The starting design was a nanobody that sat with all three CDRs against its target, a transcription activator effector-binding protein from Desulfovibrionaceae.

Target sequence: MDVKIWTLDPAKLAYVEHVGPYSEVSKAWEKLCAWAGPNGLFNEKTKFYGVYYDDPGEVAPEALRSEACITIENEIAGTPEVKFKDFEGGKYAVATHLGPYEELVGSWTKFYGEWLPQSGMEHADSPCFEQYLNDPRSTKPEHLVTLLLMPVK

Starting nanobody: EVQLLESGGGEVQPGGSLRLSCAASGFSLATYSMSWYRQAPGKQREWVSTIDMFFVKNYAESVKGRFTISRDNAKNTLYLQMSSLRAEDTAVYYCAKVEGPLFEIYRGDEPKLYWGQGTLVTVKP

A model of the two together, with the target as the first chain:
């Protein structure tokens, strides 16, 4: 597994919370994008993050917490479901996943179970997240590119 | 009402250039993958190019290096810049919106397309 160490810049985020099976997170993305698109928030600099707070092996599917997030340049009026927060940035271990989203759990398992113990680093006190680099609606599953981001210290 | 209106077609000499536009209304183009297709007389409609919401661009092999897709989300408009045109590029060009939910885990089916009306490009022999 090829892992890079990056220092991520701080950013403003707009996000929608999802509580339920991680396979249903597209509902949160639809709400976020239906608001963000007409408000002119998408450009070439916009980053798309999925934040996953709970281990599916330890938390029941209906109680899993996740967020659909985008970076924004300025806050604007939200909705009851679209919220805002600051991402502080910091030091991250970054792995690239090439392939179907169904295989992401395998890449995370190697990242946590094989790379991290041998890295000399420790998981920092922030959530892991994914960054999606291309659109699954127009990209074959084997060509999807997803970054896995683990905060480290 | 969702509409896609293509323009910019016309007659051109071999080696010439044209810029096609697709004005979208009734939805925000910014949240969709958008494509160009073309249909020559007597042939099936074929894919030309796609630009997704992340600005990732893809092209059919027959047009690589000659055509450039772009989007202007502020103007709600999709573009196709065509250069080094050849007789075999003669076709009706269609703008298409790629339908479907974003980040669907079980995305096994072919995407549904919403079509524009088309604009004719004729490259003289």
């Amino acid at each position: 597994m090829d892992v890079k160490i990056w220092t991520l810049d701080p950013a403003k985020l707009a996000y929608v919370e999802h509580v339920g099976p991680y396979s249903e997170v597209s509902k949160a993305w639809e709400k976020l994008c239906a608001w963000a698109g007409p408000n002119g928030l998408f450009n070439e600099k916009t980053k798309f993050y999925g934040v996953y707070y709970d281990d599916p092996g330890e938390v029941a599917p209906e109680a899993l917490r996740s967020e659909a997030c985008i970076t924004i340049e300025n806050e604007i009026a939200g909705t009851p479901e679209v919220k805002f927060k600051d991402f502080e940035g910091g030091k991250y271990a970054v792995a690239t996943h090439l392939g179907p989203y169904e295989e992401l759990v395998g890449s995370w398992t190697k990242f946590y179970g094989e790379w991290l113990p041998q890295s000399g680093m420790e998981h920092a006190d922030s959530p892991c997240f994914e960054q999606y680099l291309n659109d699954p609606r127009s990209t074959k599953p084997e060509h999807l590119v997803t970054l896995l981001l683990m905060p480290v210290k | 009402e969702v509409q896609l209106l293509e323009s910019g077609g016309g007659e051109v000499q071999p080696g010439g250039s044209l810029r096609l536009s697709c004005a979208a209304s009734g939805f925000s183009l910014a949240t969709y993958s958008m494509s160009w297709y073309r249909q020559a007389p007597g042939k099936q409609r074929e894919w030309v190019s796609t630009i997704d919401m992340f600005f990732v661009k893809n092209y059919a092999e027959s047009v690589k290096g000659r055509f450039t897709i772009s989007r202007d989300n502020a103007k709600n408009t999709l573009y196709l810049q065509m250069s080094s045109l050849r007789a075999e590029d003669t076709a009706v060009y269609y703008c298409a919106k790629v339908e479907g939910p974003l980040f669907e885990i079980y995305r096994g089916d072919e995407p549904k397309l919403y079509w524009g009306q088309g604009t004719l490009v004729t490259v003289k022999p």

The structures and binding outcomes described here were all computed, with no affinity measurements behind them. Residues are numbered sequentially along each chain, not by an antibody scheme.

CDR1 lay against target C33, P38 and F42. In CDR2, M53, F54 and F55 covered target F42 to E44, F48 and L133 to D135. In CDR3, L102 and F103 met the helix carrying target W29. Binder T31, S33, D52 and R107 formed hydrogen bonds with the target loop running from D135 to S138.

Trial 1 made the CDR3 edit L102P, and predicted binding was much stronger. Leucine had rested on target W29 and C33; proline kept both and added E30. Binder M53 and P101 gained contacts and Y106 formed a backbone hydrogen bond with target P136, although binder A30 left target F42. Proline's compact ring restricts the backbone, and may have held CDR3 in a shape that suited the helix. This variant became the running best.

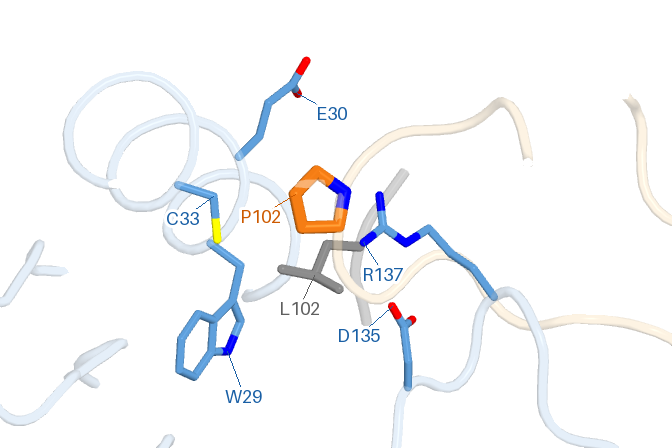
L102P beside target W29, E30 and C33, with the old side chain in gray, the new one in orange and target residues in blue. In every panel, a dashed line is a polar contact in that particular model; the description keeps to bonds found in a majority of the models.

In trial 2, F54V in CDR2 was predicted to be harmful and was not kept. The phenylalanine had spanned target F48 and Y132 to D135, whereas valine reached only N43 and F48. Binder S33 also lost its hydrogen bonds to target D135 and S138. A short, branched side chain probably could not bridge the strand and loop as the ring had.

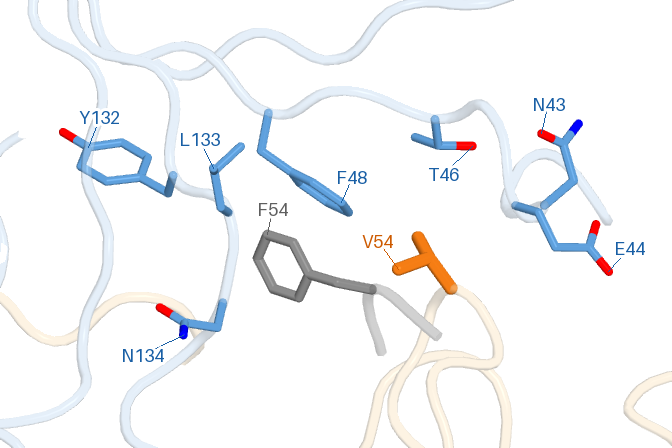
F54V with target N43, F48, Y132, L133 and N134.

Trial 3 tried P102Q, and the modelled interface deteriorated sharply. Glutamine touched target C33 and R137 but gave up W29 and E30. A flexible, polar side chain was presumably a poor substitute for a rigid, nonpolar ring next to tryptophan, and the running best retained proline.

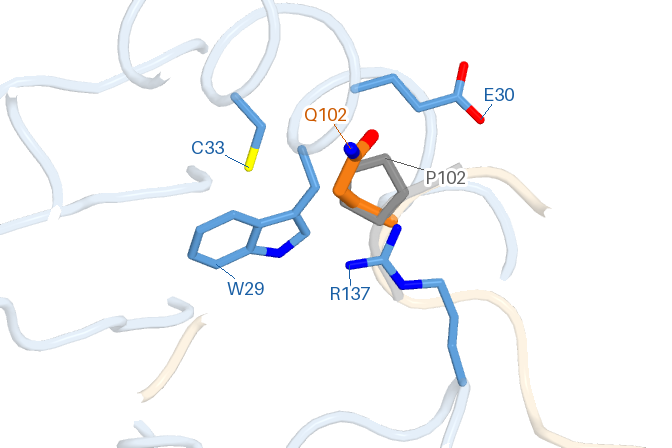
P102Q with target W29, E30, C33 and R137.

M53F, the CDR2 edit of trial 4, was computed to be highly unfavorable. Methionine had nestled among target C33, F42 and F48. Phenylalanine lost F42 and instead met the charged D135 and R137, suggesting that a stiff ring could not follow this hydrophobic patch as a flexible chain did. Methionine stayed.

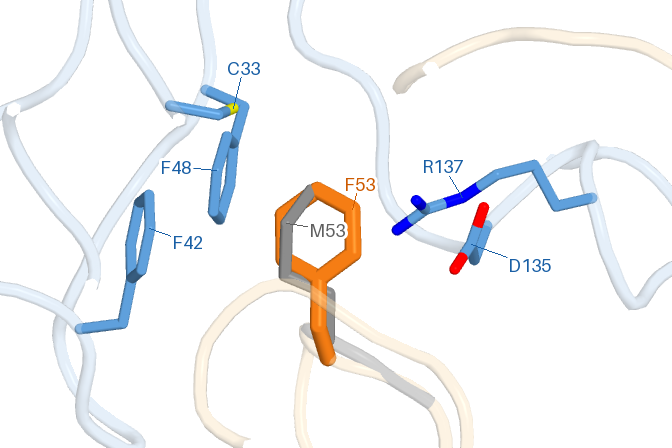
M53F among target C33, F42, F48, D135 and R137.

Trial 5 introduced I105M in CDR3, which was predicted to boost binding. Isoleucine had contacted only target Y101, while methionine also reached P136 and L144, probably because its unbranched chain extends farther across this nonpolar surface. Binder V98 and Y106 also settled against target S138, and binder F103 against target F48. The edit joined L102P in the running best.

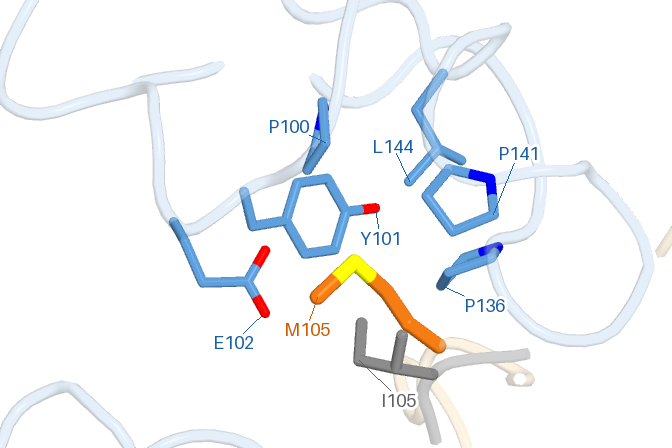
I105M near target Y101, P136, P141 and L144.

Trial 6 paired T31V in CDR1 with P101T in CDR3, and predicted binding was essentially unchanged. Valine, similar in shape to threonine, still lay on target C33, and the hydrogen bond to target R137 survived because it used the binder's backbone. Either residue at binder position 101 only grazed target E30 and R137. Neither edit was carried forward.

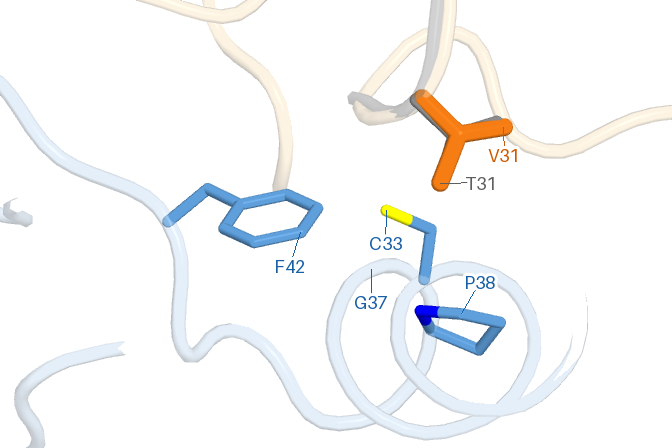
T31V beside target C33, G37, P38 and F42.

With Y32A in CDR1, trial 7 gave weaker predicted binding, and the edit was dropped. Both tyrosine and alanine had only marginal contact with target R137, so direct contacts did not explain the result. The ring may have supported its neighbors: without it, binder S33 lost its hydrogen bond to target D135, binder D52 came close to that same negative charge, and binder V98 and M105 lost some packing.

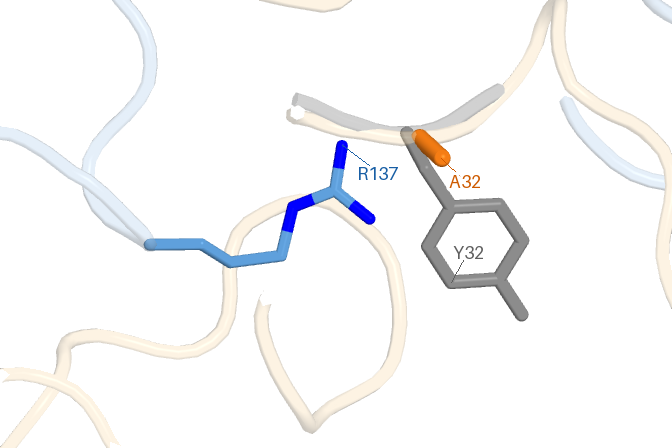
Y32A next to target R137.

In trial 8, the CDR3 edit R107D was predicted to be harmless but brought no gain. Arginine had formed a salt bridge with target E102, while aspartate found no lasting partner. The bridge apparently contributed little, as is common for charge pairs that compete with water. The running best was left as it was.

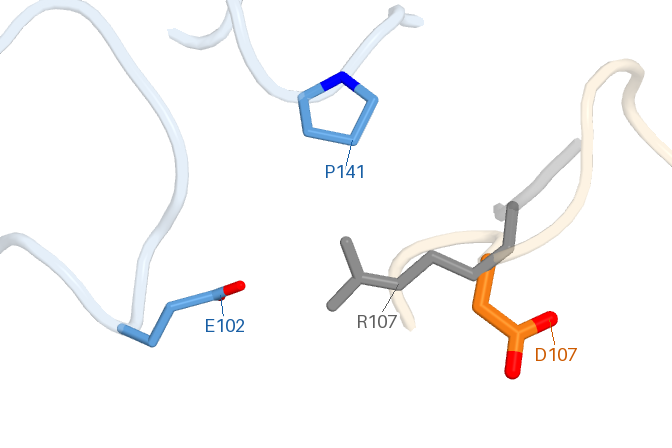
R107D with target E102 and P141.

Trial 9 made the CDR3 edit F103I, which was predicted to diminish binding. Phenylalanine had contacted target W29, F48, Y132 and P136; isoleucine held only W29 and Y132. Other CDR3 residues picked up target S23, V25 and S26, but binder E104 lost its backbone hydrogen bond with target R137, and binder M105 left target P136. The smaller side chain seemed to let the loop shift, and it was not adopted.

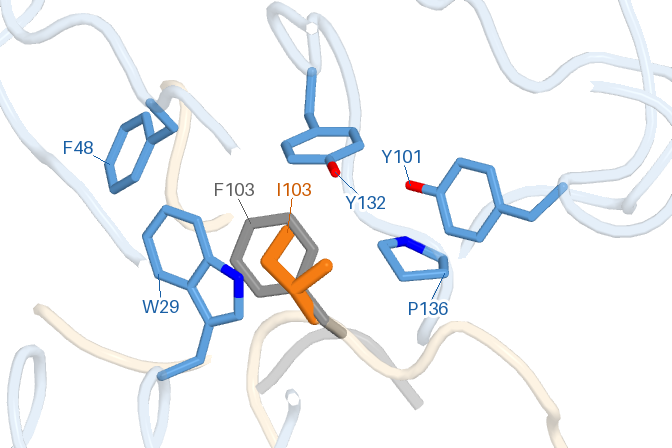
F103I among target W29, F48, Y132 and P136.

Trial 10 combined F103Y and Y106A, a pair computed to be very unfavorable and not retained. The variant could not be placed reliably on the target, so its contacts were unknown. In the running best, F103 had occupied a largely aromatic site and Y106 had lain along target R137 to K140. Burying a new hydroxyl, removing the ring at 106, or both could have been responsible.

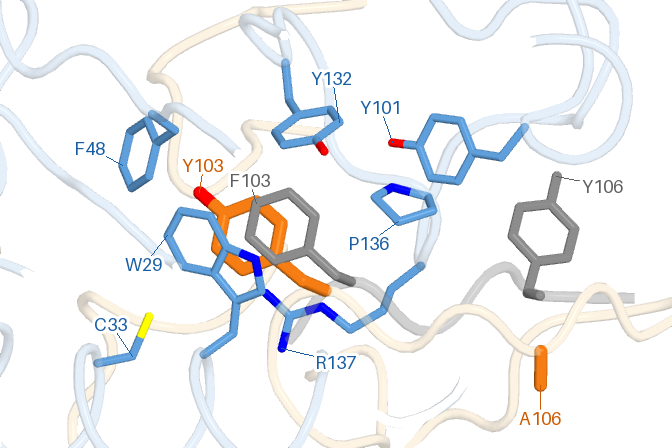
F103Y and Y106A with target W29, F48, Y132, P136 and R137.

After A30W in trial 11, predicted binding was far weaker. This CDR1 alanine had sat against target G37. Tryptophan added target A36 and F42, but binder S28 came away from target P38. The bulky ring may have pushed CDR1 off its seat on the helix despite touching more residues. Alanine remained.

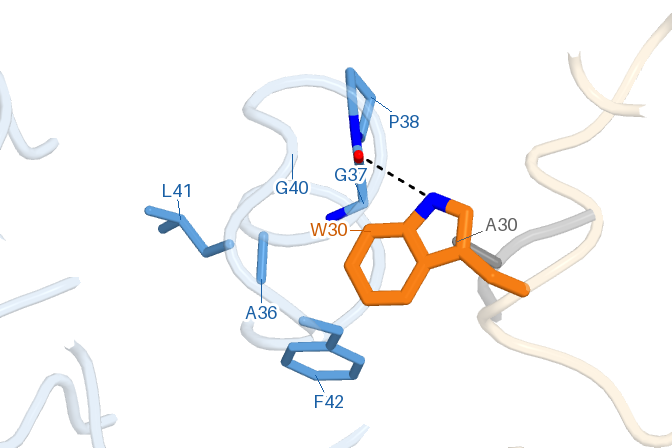
A30W beside target A36, G37, P38 and F42.

Trial 12, M53Y, was predicted to be very harmful and was set aside. Tyrosine preserved methionine's contacts with target C33, F42 and F48 and added D135, while binder Y106 gained a hydrogen bond to the backbone of target K140. These contacts did not account for the loss, though a rigid ring may have crowded the site.

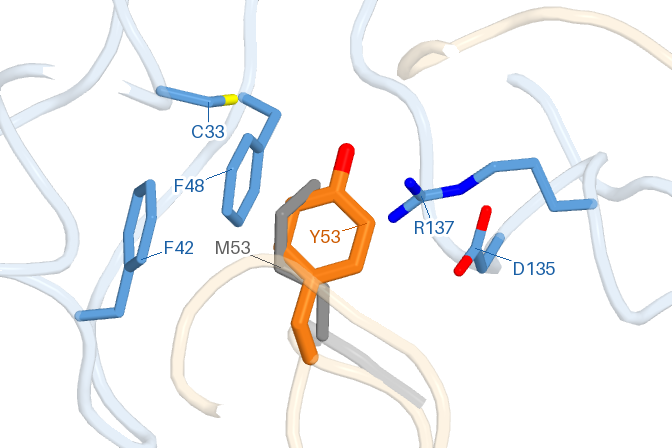
M53Y among target C33, F42, F48 and D135.

Trial 13 repeated M53F, now with I105M present, and the modelled interface again deteriorated greatly. This time the ring kept target F42 as well as C33 and F48, so losing F42 could not be the general explanation. Every aromatic replacement here had also pressed on target D135, which pointed toward a problem of size or shape. The running best kept M53.

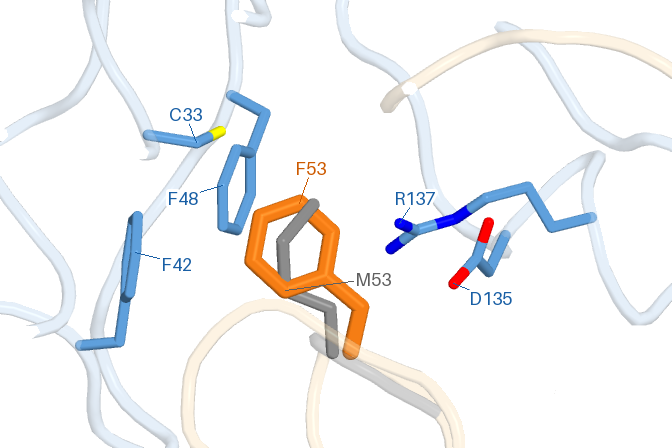
M53F with target C33, F42, F48 and D135.

In trial 14, S28T in CDR1 and R107K in CDR3 were together predicted to be helpful. Threonine, with its extra methyl group, lay on target G37 as well as the P38 that serine had touched. Lysine gave up the salt bridge with target E102 and made no stable contact, while binder V56 gained target N134. Closer packing on the helix was a plausible cause, but neither edit was tested alone. Both entered the running best.

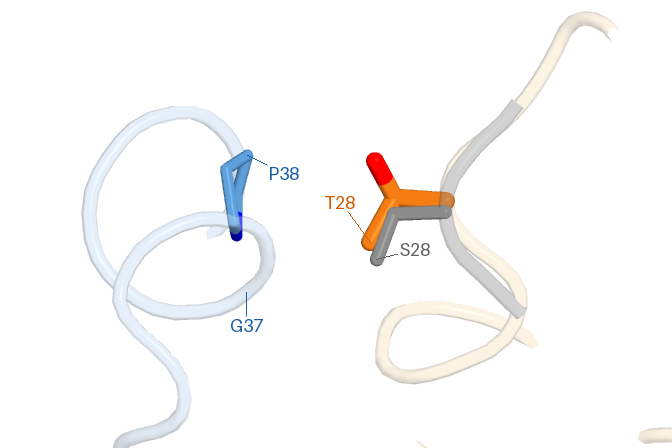
S28T against target G37 and P38.

Trial 15 tested T31V by itself, and it was computed to be neutral. Valine matched threonine's contacts with target C33 and F42 and its backbone hydrogen bond to target R137, so the hydroxyl appeared dispensable. Binder P101 lost target E30, and binder E104 its hydrogen bond with target R137, at no evident net cost. Threonine was retained.

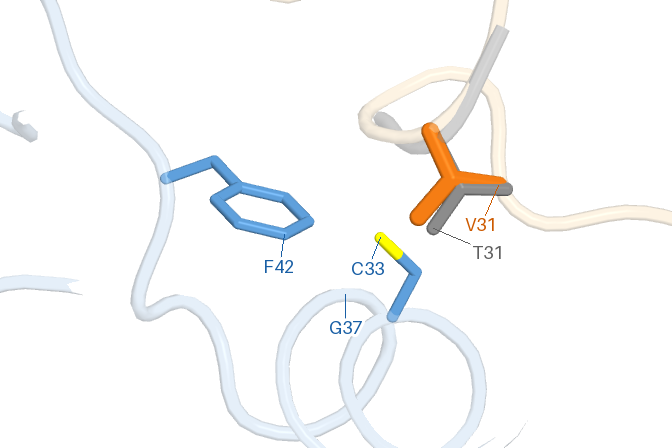
T31V near target C33, G37 and F42.

A30F, in trial 16, was predicted to diminish binding severely and was discarded. Alanine had just brushed target G37 and F42, and phenylalanine only skimmed F42. Binder V56, P101 and E104 also lost contacts. As with tryptophan, the added bulk may have disturbed how the nanobody sat.

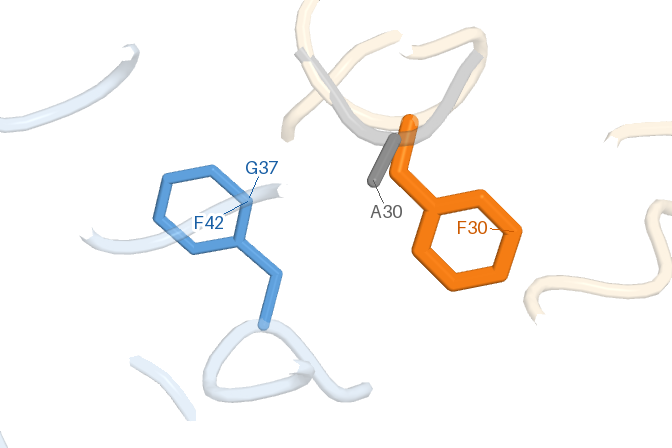
A30F beside target G37 and F42.

Trial 17 brought P102L together with M105V, and predicted binding became much weaker. Leucine still touched target W29, E30 and C33 and added R137, but valine lost target P136 and L144 and scarcely reached Y101 and E102. Binder M53, V98 and E104 lost contacts too. The result agreed with the earlier preferences for proline and methionine, although the cost could not be divided between the edits. Neither was kept.

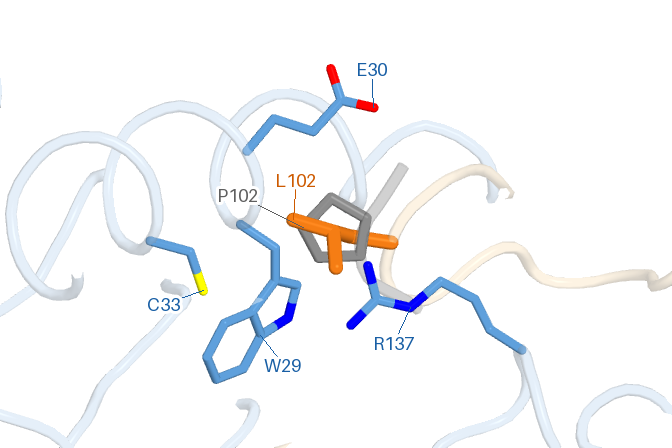
P102L with target W29, E30, C33 and R137.

Trial 18 made two CDR1 edits, T28V and A30D, which were computed to be unfavorable and were not carried forward. Valine kept threonine's contacts with target G37 and P38. Aspartate, like alanine, lay lightly on target G37 and F42, and also brushed G40. Binder V56 left target N134, and binder E104 lost its backbone hydrogen bond. A charge beside a nonpolar surface may have been costly, but the missing hydroxyl at 28 could also have mattered.

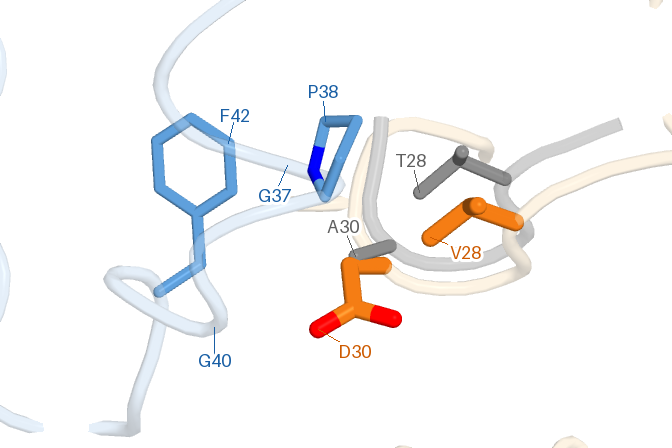
T28V and A30D with target G37, P38, G40 and F42.

The best variant overall was that of trial 14, carrying S28T, L102P, I105M and R107K. Its interface was modelled with confidence, and its predicted binding was much stronger than that of the starting design.

Final nanobody: EVQLLESGGGEVQPGGSLRLSCAASGFTLATYSMSWYRQAPGKQREWVSTIDMFFVKNYAESVKGRFTISRDNAKNTLYLQMSSLRAEDTAVYYCAKVEGPPFEMYKGDEPKLYWGQGTLVTVKP

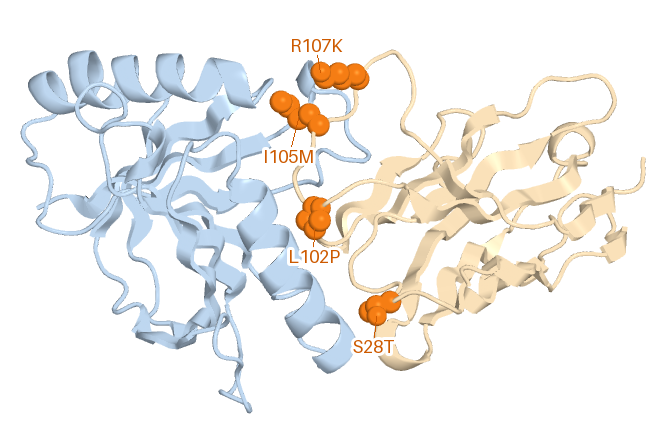
The whole final complex, with the target in pale blue, the binder in pale orange and the side chains that differ from the start as orange spheres.

For this target, the predictions favored a binder that fitted the hydrophobic surface around target W29, C33, F42 and F48 while hydrogen bonding to the target loop from D135 to K140. In CDR3, that meant a compact, rigid proline at 102, phenylalanine at 103 and a long, unbranched methionine at 105, with Y106 lying along the target loop. In CDR2, they favored flexible methionine at 53 beside a broad aromatic ring at 54. In CDR1, they favored small alanine at 30 and tyrosine at 32, while threonine at 28 was supported only in company with lysine at 107. Binder position 31 tolerated valine, and 107 did not need its salt bridge.

The changes to avoid, by these predictions, were aromatic rings at binder positions 30 and 53, smaller side chains at 32, 54 and 103, and leucine or glutamine at 102. Aspartate at 30, valine at 28 or 105, tyrosine at 103 and alanine at 106 appeared only in unfavorable pairs, so their individual effects remained uncertain.